# Side-chain swaps in a nanobody against a bacterial YbaK-like domain

The starting design was a 125-residue nanobody (VHH) modelled against a bacterial YbaK/aminoacyl-tRNA synthetase-associated domain-containing protein. All structures and outcomes described here were computed, and none was measured.

Target sequence: MTDIHEQLRALLDKEGATYRVIEHEPEGRTELIAKIRGNRIEQSIKSIVVQVRVSKKENIYCLANVPGDCRVDLDGIKRHFDAKGVGMAPREKAEALTGCVIGEIPPFTFCDQLHLLVDPLVQENVEVVFNAGRLDRSIFMKLDDYIRIAKPQLVPIAQRG

Starting binder sequence: EVQLQASGGGFVQPGGSLRLSCAASGYDVEDYTNGWFRQAPGKEREFVSAIGFDDGGTTYYADSVKGRFTISRDNSKNTVYLQMNSLRAEDTATYYCAPRVVYYYGYDYYYSNYWGQGTQVTVSS

In silico complex, binder last:
Amino acid sequence: MTDIHEQLRALLDKEGATYRVIEHEPEGRTELIAKIRGNRIEQSIKSIVVQVRVSKKENIYCLANVPGDCRVDLDGIKRHFDAKGVGMAPREKAEALTGCVIGEIPPFTFCDQLHLLVDPLVQENVEVVFNAGRLDRSIFMKLDDYIRIAKPQLVPIAQRG
Amino acid sequence: EVQLQASGGGFVQPGGSLRLSCAASGYDVEDYTNGWFRQAPGKEREFVSAIGFDDGGTTYYADSVKGRFTISRDNSKNTVYLQMNSLRAEDTATYYCAPRVVYYYGYDYYYSNYWGQGTQVTVSS
């Protein structure tokens, strides 16, 4: 059984990323963890699993990633998929799709069922930071390495404020 | 255009019950997570309850109301309900219904980008 944190580090090492791991007290709350790490909150990436109803009996799932000072714009996700509806994925489904407990989900996907969406505003920072598969571990990494390795779809899905 | 009308508030004694209704137009409640928030004077708006858009309608409750409040919806009336039992003085607030409720895992706040008018609930000892 592979720990998501260790799986992520193995991927980053294999792909030659410039990154560092920060150990800290367990914390998944975006505002609090930014203070603990000492980063600007907009450098943080917030990750939320969104359920998208694409037809009457069909749902798909995406990991929506926005800067730490933004809110997710569900209408942006709905437009991207031309969906009937959008909303929160149930907790059990989110944990199954990510292999993570709540609050530690990194902005990476390790299964094909989970579409990776990132708001372009994440690119305003040359270094990004996120909880890295554990509540007591975070990763700072270069934005360019993140985009190159994670290969997200860049979609306007954030509202600042 | 999304519009929401919350109603059913009023004055009630501690231990009493009220049922709030939120009639929605401009969207179908069955296609989004919908919920209730409340705001007491001098306090920030806080999450109360939400109901998901899956066929079973996964429900969520703030710890302070769990076991006392029940969220439900009637898709044929495009309406979301909040049954409030065992009311306490601390439940006194303006209650707002909201479509498109979003929350972040990791204990981030629940929120919505759309708000209607609220309905006042007053629990007087």
């Amino acid at each position: 059984m592979t720990d998501i944190h260790e799986q992520l580090r193995a991927l980053l090492d294999k792909e030659g990323a410039t990154y560092r791991v920060i150990e800290h007290e367990p914390e998944g709350r975006t505002e609090l963890i930014a203070k603990i790490r000492g980063n600007r909150i907009e450098q943080s990436i917030k990750s939320i699993v969104v359920q998208v109803r694409v037809s009457k009996k069909e749902n798909i799932y995406c990991l929506a990633n926005v800067p730490g000072d933004c809110r997710v714009d569900l209408d942006g996700i709905k437009r991207h998929f031309d969906a009937k509806g959008v909303g929160m994925a149930p907790r059990e489904k989110a944990e199954a799709l990510t292999g993570c407990v709540i609050g530690e989900i990194p902005p990476f996907t390790f299964c094909d069922q989970l579409h990776l969406l990132v708001d372009p505003l994440v690119q305003e920072n040359v270094e990004v930071v996120f909880n890295a598969g554990r509540l007591d571990r975070s990763i700072f990494m270069k934005l360019d390495d993140y985009i190159r390795i994670a290969k997200p779809q860049l979609v306007p899905i954030a509202q600042r404020g | 255009e999304v519009q929401l009308q919350a109603s059913g508030g009023g004055f009630v004694q501690p231990g009493g019950s009220l049922r709030l209704s939120c009639a929605a137009s401009g969207y179908d409640v069955e296609d989004y997570t919908n919920g209730w928030f409340r705001q007491a004077p001098g306090k920030e708006r806080e999450f109360v309850s939400a109901i998901g858009f899956d066929d079973g309608g996964t429900t969520y409750y703030a710890d302070s109301v769990k076991g006392r409040f029940t969220i439900s919806r009637d898709n044929s009336k495009n309406t979301v309900y909040l049954q409030m039992n065992s009311l306490r003085a601390e439940d006194t607030a303006t209650y707002y219904c909201a479509p498109r409720v979003v929350y972040y895992y990791g204990y981030d706040y629940y929120y919505s980008n759309y708000w209607g008018q609220g309905t006042q609930v007053t629990v007087s000892s």

Residues are numbered sequentially along each chain, without an antibody numbering scheme. The binder's CDR1 lay along the target strand from Lys84 to Met88, and CDR2 met the same strand and neighbouring Gln51 and Arg53. CDR3 stretched from target Leu74 and Asp75, across Lys46 and Ile48, to the loop holding Arg29 and Thr30. Each mutant was built on, and compared with, the running best.

## Val102 to Tyr, Tyr103 to Val, Tyr111 to Trp

Binder Val102 touched target Leu74, Tyr103 touched target Met88, and Tyr111 met target Arg71 and hydrogen-bonded to the Val72 backbone. The mutant's predicted binding fell far below the starting design's. The new Tyr102 lay against target Ile48 and Met88 instead, Val103 hardly reached Met88, and Trp111 lacked the hydrogen bond. Binder Thr33 also lost its bond to the Met88 backbone, so the cost may have been spread across several sites.

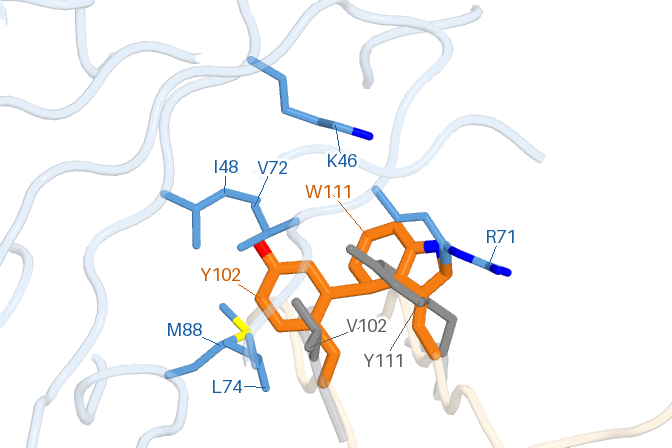
Val102 to Tyr and Tyr111 to Trp near target Ile48, Arg71, Val72, Leu74 and Met88, with old side chains gray, new ones orange and target residues blue. Dashes in these pictures mark polar contacts in a single prediction; some don't hold up in repeat predictions, and the text doesn't count them.

## Glu30 to Tyr, Tyr103 to Leu, Asp108 to Tyr

Binder Glu30 grazed target Arg53 and Lys84, Tyr103 touched Met88, and Asp108 hydrogen-bonded to target Thr30 and its backbone. Together, the swaps were a predicted setback for binding. Tyr30 rested on target Arg53 and Leu103 still touched Met88, but Tyr108 lost the backbone bond, as did binder Thr33 at Met88. The added aromatic contact apparently did not repay these losses.

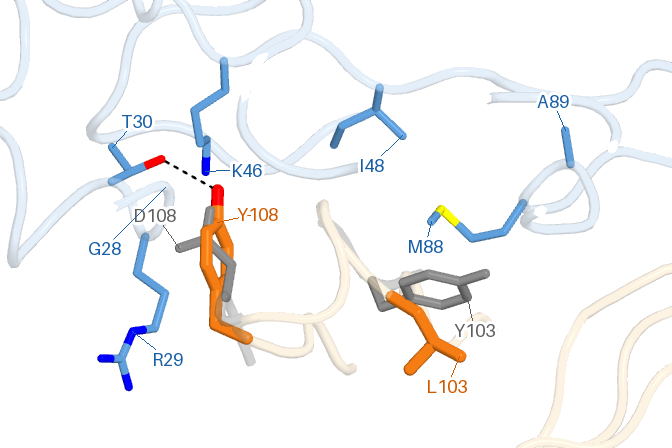
Asp108 to Tyr and Tyr103 to Leu near target Arg29, Thr30 and Met88.

## Phe53 to Ile

Binder Phe53, in CDR2, lay against target Gln51, Arg53, Val86 and Gly87, its backbone hydrogen-bonded to Arg53. The binder carrying Ile was predicted to outperform the running best and replaced it. Ile53 kept these contacts except the packing against Arg53, while binder Glu30 gained a backbone hydrogen bond to that arginine and Asp54 reached target Pro90. A compact, branched side chain probably let the surrounding loops settle closer.

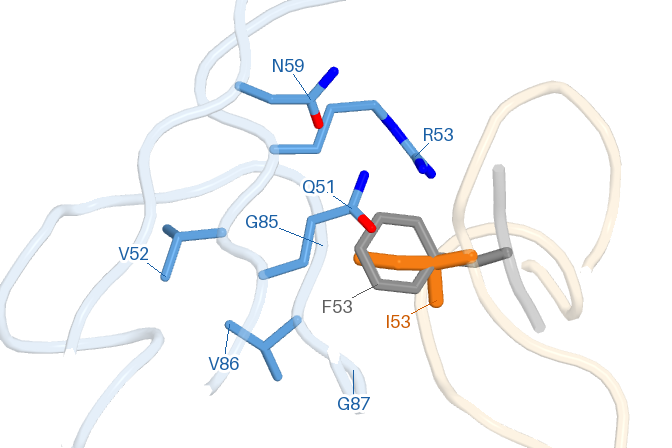
Phe53 to Ile near target Gln51, Arg53, Val86 and Gly87.

## Asp31 to Phe

In the running best, binder Asp31 formed a salt bridge with target Arg53, touched Lys84 and Gly85, and paired backbones with Val86. Phe tended to worsen predicted binding. It kept the pairing and touched the same residues, but could not offset the arginine's charge. Binder Glu30 took over the salt bridge while losing its backbone bond, which suggests that this basic patch was better served by an acid at position 31.

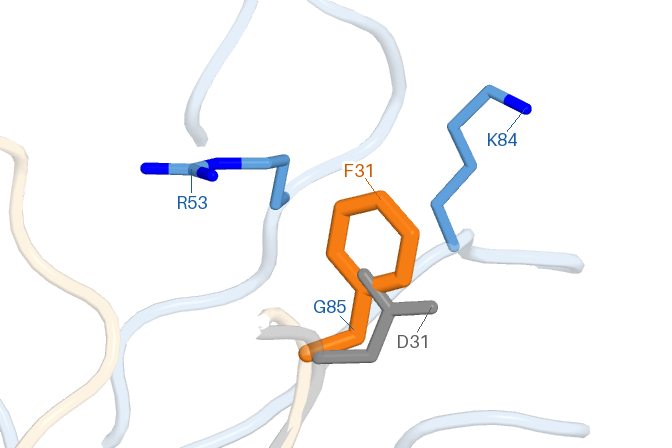
Asp31 to Phe near target Arg53, Lys84 and Gly85.

## Tyr32 to Arg, Arg100 to Asn, Tyr107 to Asp

Binder Tyr32 hydrogen-bonded to target Asp75 and touched Lys78 and Val86, Arg100 was salt-bridged to Asp75, and Tyr107 had no lasting contact by this stage. The mutant's predicted binding surpassed the running best, and all three swaps were kept. Arg32 took over the salt bridge despite the nearby positive charge of Lys78. Asn100 touched target Leu74 and hydrogen-bonded to Asp75, and Asp107 brushed target Arg29 and Thr30. Reaching Asp75 from CDR1 may have been more favorable, although no swap was tested alone.

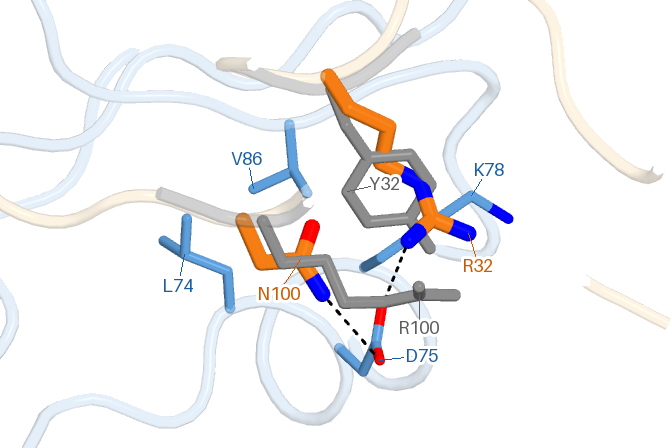
Tyr32 to Arg and Arg100 to Asn near target Leu74, Asp75, Lys78 and Val86.

## Ile53 to Thr, Tyr105 to Trp, Tyr111 to Ile

Binder Ile53 covered target Gln51, Val86 and Gly87, Tyr105 lay among target Gly28, Arg29, Ile102 and Gly103, and Tyr111 touched Arg71. The combination was a setback for modelled binding. Thr53 made only a hydrogen bond to Gln51, Trp105 exchanged Arg29 for target Leu135, and Ile111 scarcely reached Arg71. Reduced packing at positions 53 and 111 was a plausible cause.

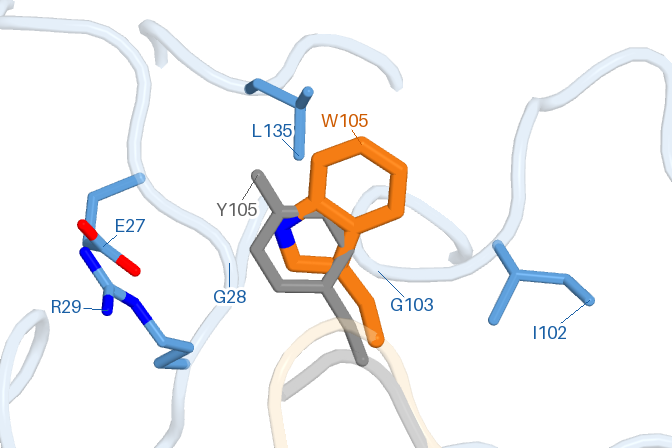
Tyr105 to Trp near target Gly28, Arg29, Ile102, Gly103 and Leu135.

## Thr33 to Asp, Tyr109 to Ser, Tyr111 to Glu

Binder Thr33 touched target Met88 and hydrogen-bonded to its backbone, Tyr109 had no persistent contact, and Tyr111 leaned on target Arg71. The binder carrying these swaps outperformed the running best in predicted binding and took its place. Asp33 kept the bond and added contact with Gly87, Ser109 remained free, and Glu111 formed a salt bridge with Arg71. Binder Tyr105 also gained contact with target Ile48 and a hydrogen bond to the Val49 backbone. The charge pair and the reseated tyrosine may both have contributed.

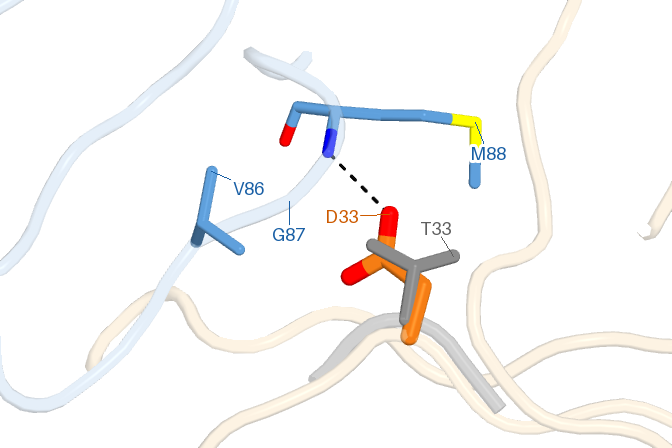
Thr33 to Asp near target Val86, Gly87 and Met88.

## Tyr104 to Ser

Binder Tyr104 nestled against target Lys46, Ile48 and Arg71 and hydrogen-bonded to the Val72 backbone. Ser sharply worsened predicted binding. It made no lasting contact, and binder Tyr105 and Asp107 lost their bonds to the backbones of target Val49 and Thr30. The tyrosine thus appeared to anchor much of CDR3, its ring filling the site and its hydroxyl reaching the target's main chain.

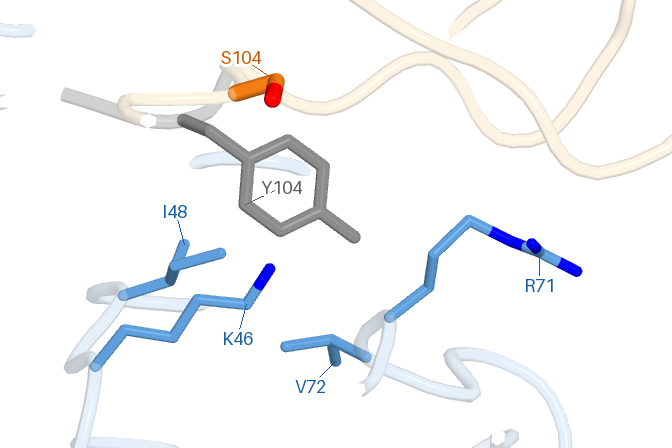
Tyr104 to Ser near target Lys46, Ile48, Arg71 and Val72.

## Arg32 to Lys, Tyr103 to Glu, Tyr110 to Asp

Binder Arg32 paired with target Asp75 and touched Val86, while Tyr103 now met target Ile102 and Tyr110 met Met88. The mutant's predicted binding fell far short of the running best. Lys32 kept the salt bridge but left Val86, Glu103 moved to Met88, and Asp110 disengaged. Binder Tyr104 also lost its hydrogen bond. Acids were probably poor substitutes for rings beside these nonpolar residues.

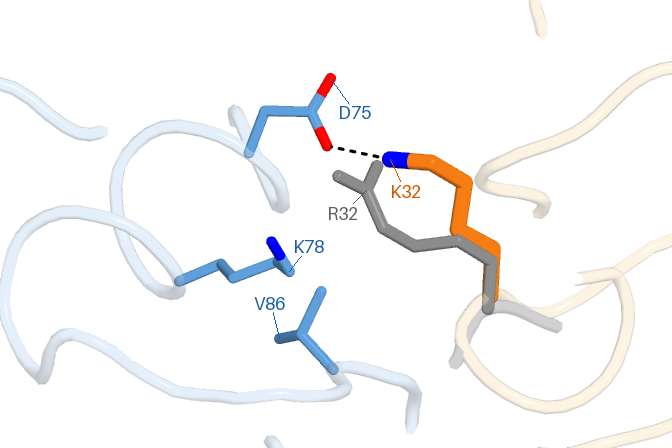
Arg32 to Lys near target Asp75, Lys78 and Val86.

## Asp33 to Asn, Tyr103 to Leu, Tyr104 to Arg

Binder Asp33 engaged target Gly87 and Met88, Tyr103 touched target Ile102, and Tyr104 occupied its site by Lys46, Ile48 and Arg71. These swaps were a large predicted setback. Asn33 and Leu103 preserved the earlier contacts, whereas Arg104 merely grazed target Glu31. Losing the anchor was the likeliest cause, since a positive side chain would fit poorly between a lysine and an arginine.

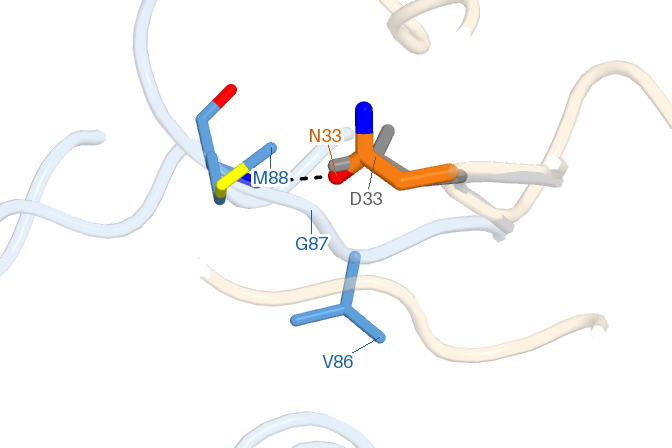
Asp33 to Asn near target Val86, Gly87 and Met88.

## Asp54 to Thr

Binder Asp54 touched target Pro90. The binder carrying Thr roughly matched the running best in predicted binding, and the swap was not retained. Thr54 made the same contact, suggesting that charge mattered little here.

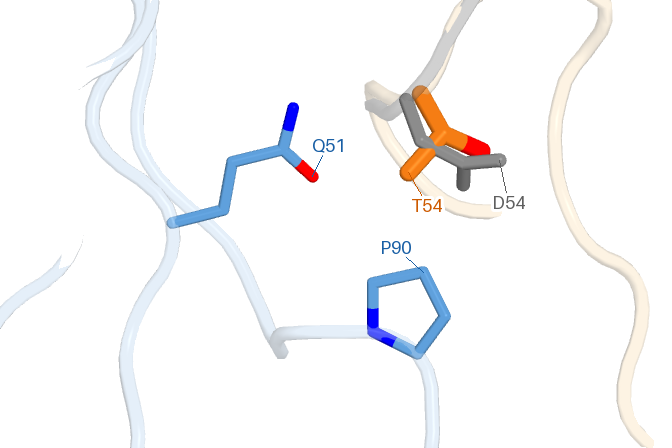
Asp54 to Thr near target Gln51 and Pro90.

## Asp31 to Arg, Asp33 to Pro, Tyr104 to Asp

Binder Asp31 was salt-bridged to target Arg53, Asp33 bonded to the Met88 backbone, and Tyr104 spanned target Lys46, Ile48 and Arg71. The combination greatly weakened predicted binding. Arg31 lost the salt bridge and Pro33 the hydrogen bond. Asp104 paired with target Lys46 but abandoned the rest of the site, so the new charge pair apparently could not cover the combined losses.

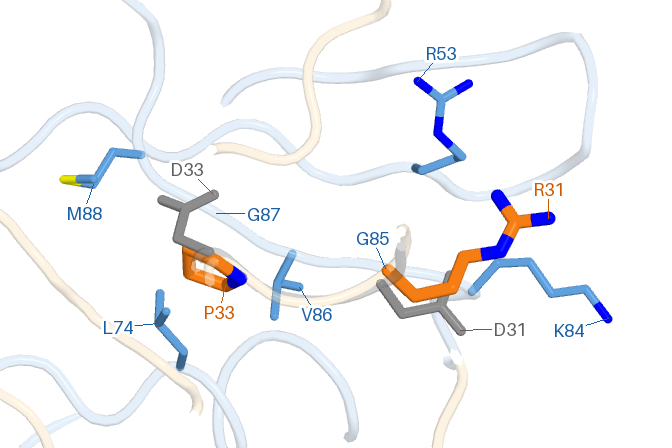
Asp31 to Arg and Asp33 to Pro near target Arg53, Leu74, Lys84, Gly87 and Met88.

## Ile53 to Asn, Gly57 to Pro, Asp107 to Gly

Binder Ile53 covered target Gln51, Val86 and Gly87, Gly57 had no stable contact, and Asp107 now hydrogen-bonded to target Thr30 and its backbone. The mutant was predicted to underperform the running best. Asn53 traded its packing for a bond to the Val86 backbone, Pro57 stayed free, and Gly107 lost both links to Thr30. Either loss could have contributed.

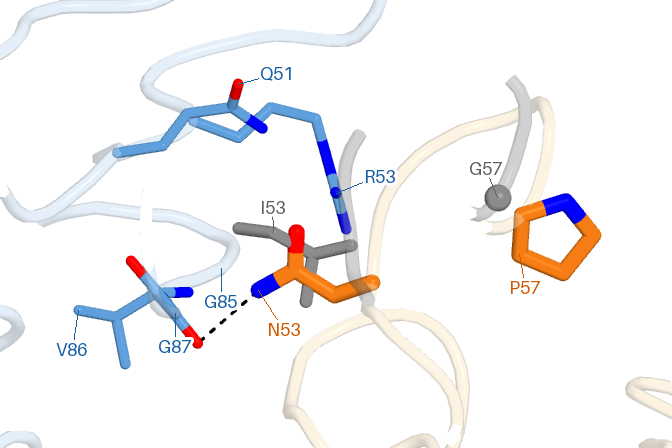
Ile53 to Asn and Gly57 to Pro, with target Gln51, Arg53, Val86 and Gly87.

## Asp31 to Tyr, Arg32 to Tyr, Tyr104 to Ile

Binder Asp31 and Arg32 formed salt bridges with target Arg53 and Asp75, and Tyr104 held the site around target Ile48. The swaps were a severe setback for computed binding. Tyr31 and Tyr32 offered neutral hydrogen bonds to target Lys84 and Asp75 in place of the charge pairs. Ile104 only brushed target Thr30 and Lys46, suggesting that hydrophobicity alone could not replace the tyrosine.

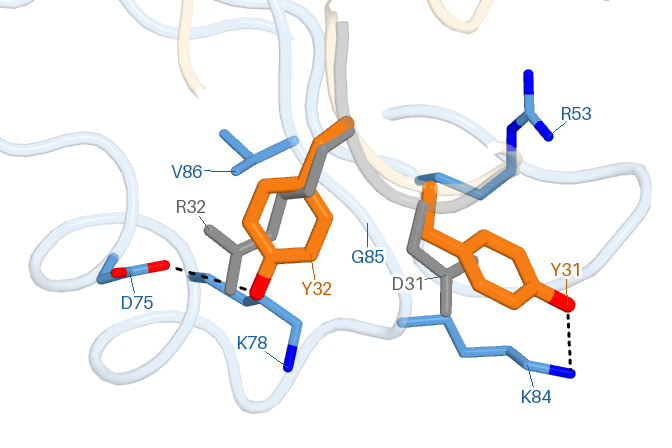
Asp31 to Tyr and Arg32 to Tyr near target Arg53, Asp75, Lys78 and Lys84.

## Glu30 to Pro, Asp31 to Ala, Arg32 to Asn

Binder Glu30 bonded through its backbone to target Arg53, beside the salt bridges of Asp31 and Arg32. The binder carrying these swaps was predicted to fall far behind the running best. Pro30 disengaged, Ala31 kept only the backbone pairing with target Val86, and Asn32 grazed Lys78 and Val86. With position 104 unchanged, this indicated that the CDR1 side chains mattered in their own right.

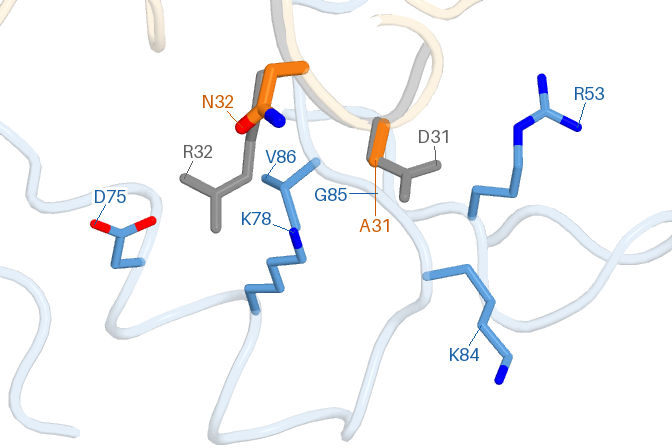
Asp31 to Ala and Arg32 to Asn near target Arg53, Asp75, Lys78 and Val86.

## Ser112 to Gly

Binder Ser112 made only glancing contact with target Arg71. Gly tended to worsen predicted binding. That contact vanished, as did the one between binder Tyr104 and Arg71. The contacts explained little, though glycine may have loosened the loop.

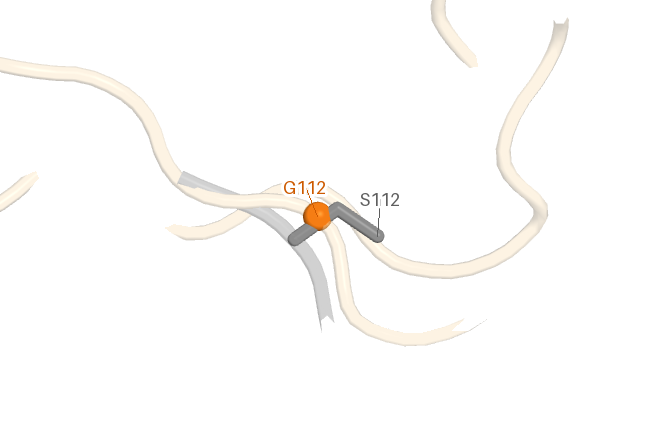
Ser112 to Gly, with no target residue close enough to be drawn.

## Tyr110 to Gly

Binder Tyr110 rested against target Met88. The mutant's predicted binding trailed the running best. Gly110 made no contact, binder Asp33 and Tyr60 lost their packing against Met88, and Tyr103 left target Ile102. The ring probably helped to organize a cluster around the methionine.

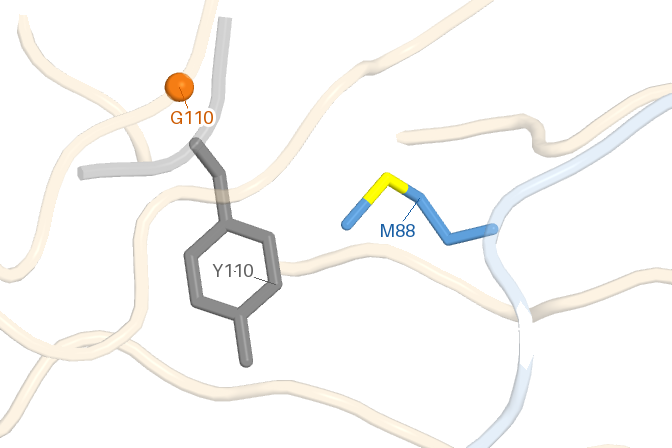
Tyr110 to Gly near target Met88.

## Asp33 to Thr, Ile53 to Leu, Asn100 to Leu

Binder Asp33 engaged target Gly87 and Met88, Ile53 covered Gln51, Val86 and Gly87, and Asn100 touched target Leu74. Together, the swaps were a large predicted setback, and the binder shifted on the target. Thr33 lost Gly87, Leu53 pressed against target Arg53 as Phe had, and Leu100 hardly reached Leu74. The shift could not be assigned to any one swap.

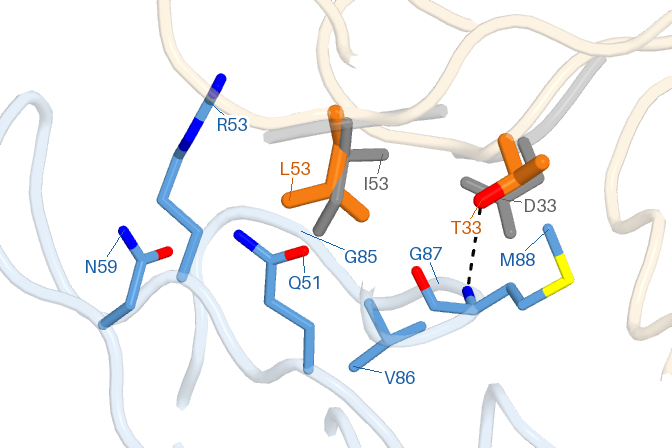
Ile53 to Leu and Asp33 to Thr near target Gln51, Arg53, Gly87 and Met88.

## The final design

The best design overall combined Tyr32 to Arg, Thr33 to Asp, Phe53 to Ile, Arg100 to Asn, Tyr107 to Asp, Tyr109 to Ser and Tyr111 to Glu. Its interface was modelled with confidence, and its predicted binding was far better than the starting design's.

Final binder sequence: EVQLQASGGGFVQPGGSLRLSCAASGYDVEDRDNGWFRQAPGKEREFVSAIGIDDGGTTYYADSVKGRFTISRDNSKNTVYLQMNSLRAEDTATYYCAPNVVYYYGDDSYESNYWGQGTQVTVSS

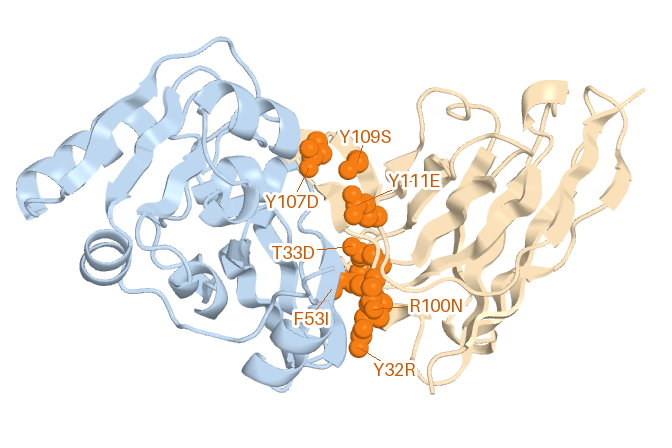
The final complex, with the target pale blue, the binder pale orange and side chains that differ from the start as orange spheres.

## What the predictions favor

The predictions favored a tyrosine at binder position 104, set against target Lys46, Ile48 and Arg71 and bonded to the Val72 backbone. Every mutant lacking it was predicted to bind far worse, although only Ser was tested alone. Tyr105 beside target Ile48 and Ile102, and Tyr110 against Met88, extended this aromatic core.

Around the core, the favored design matched charges: binder Asp31 with target Arg53, Arg32 with Asp75, and Glu111 with Arg71. Binder Asp33 and Asp107 reached the backbones of target Met88 and Thr30. Of these choices, only Asp31 was tested by a single swap. Binder position 53 favored the compact, nonpolar Ile over Phe, and position 54 tolerated Thr.

The predictions argued against replacing the CDR1 charges with aromatic or small neutral residues, placing acids at binder positions 103 and 110 together or polar residues at 53, and introducing glycine at 110 or 112.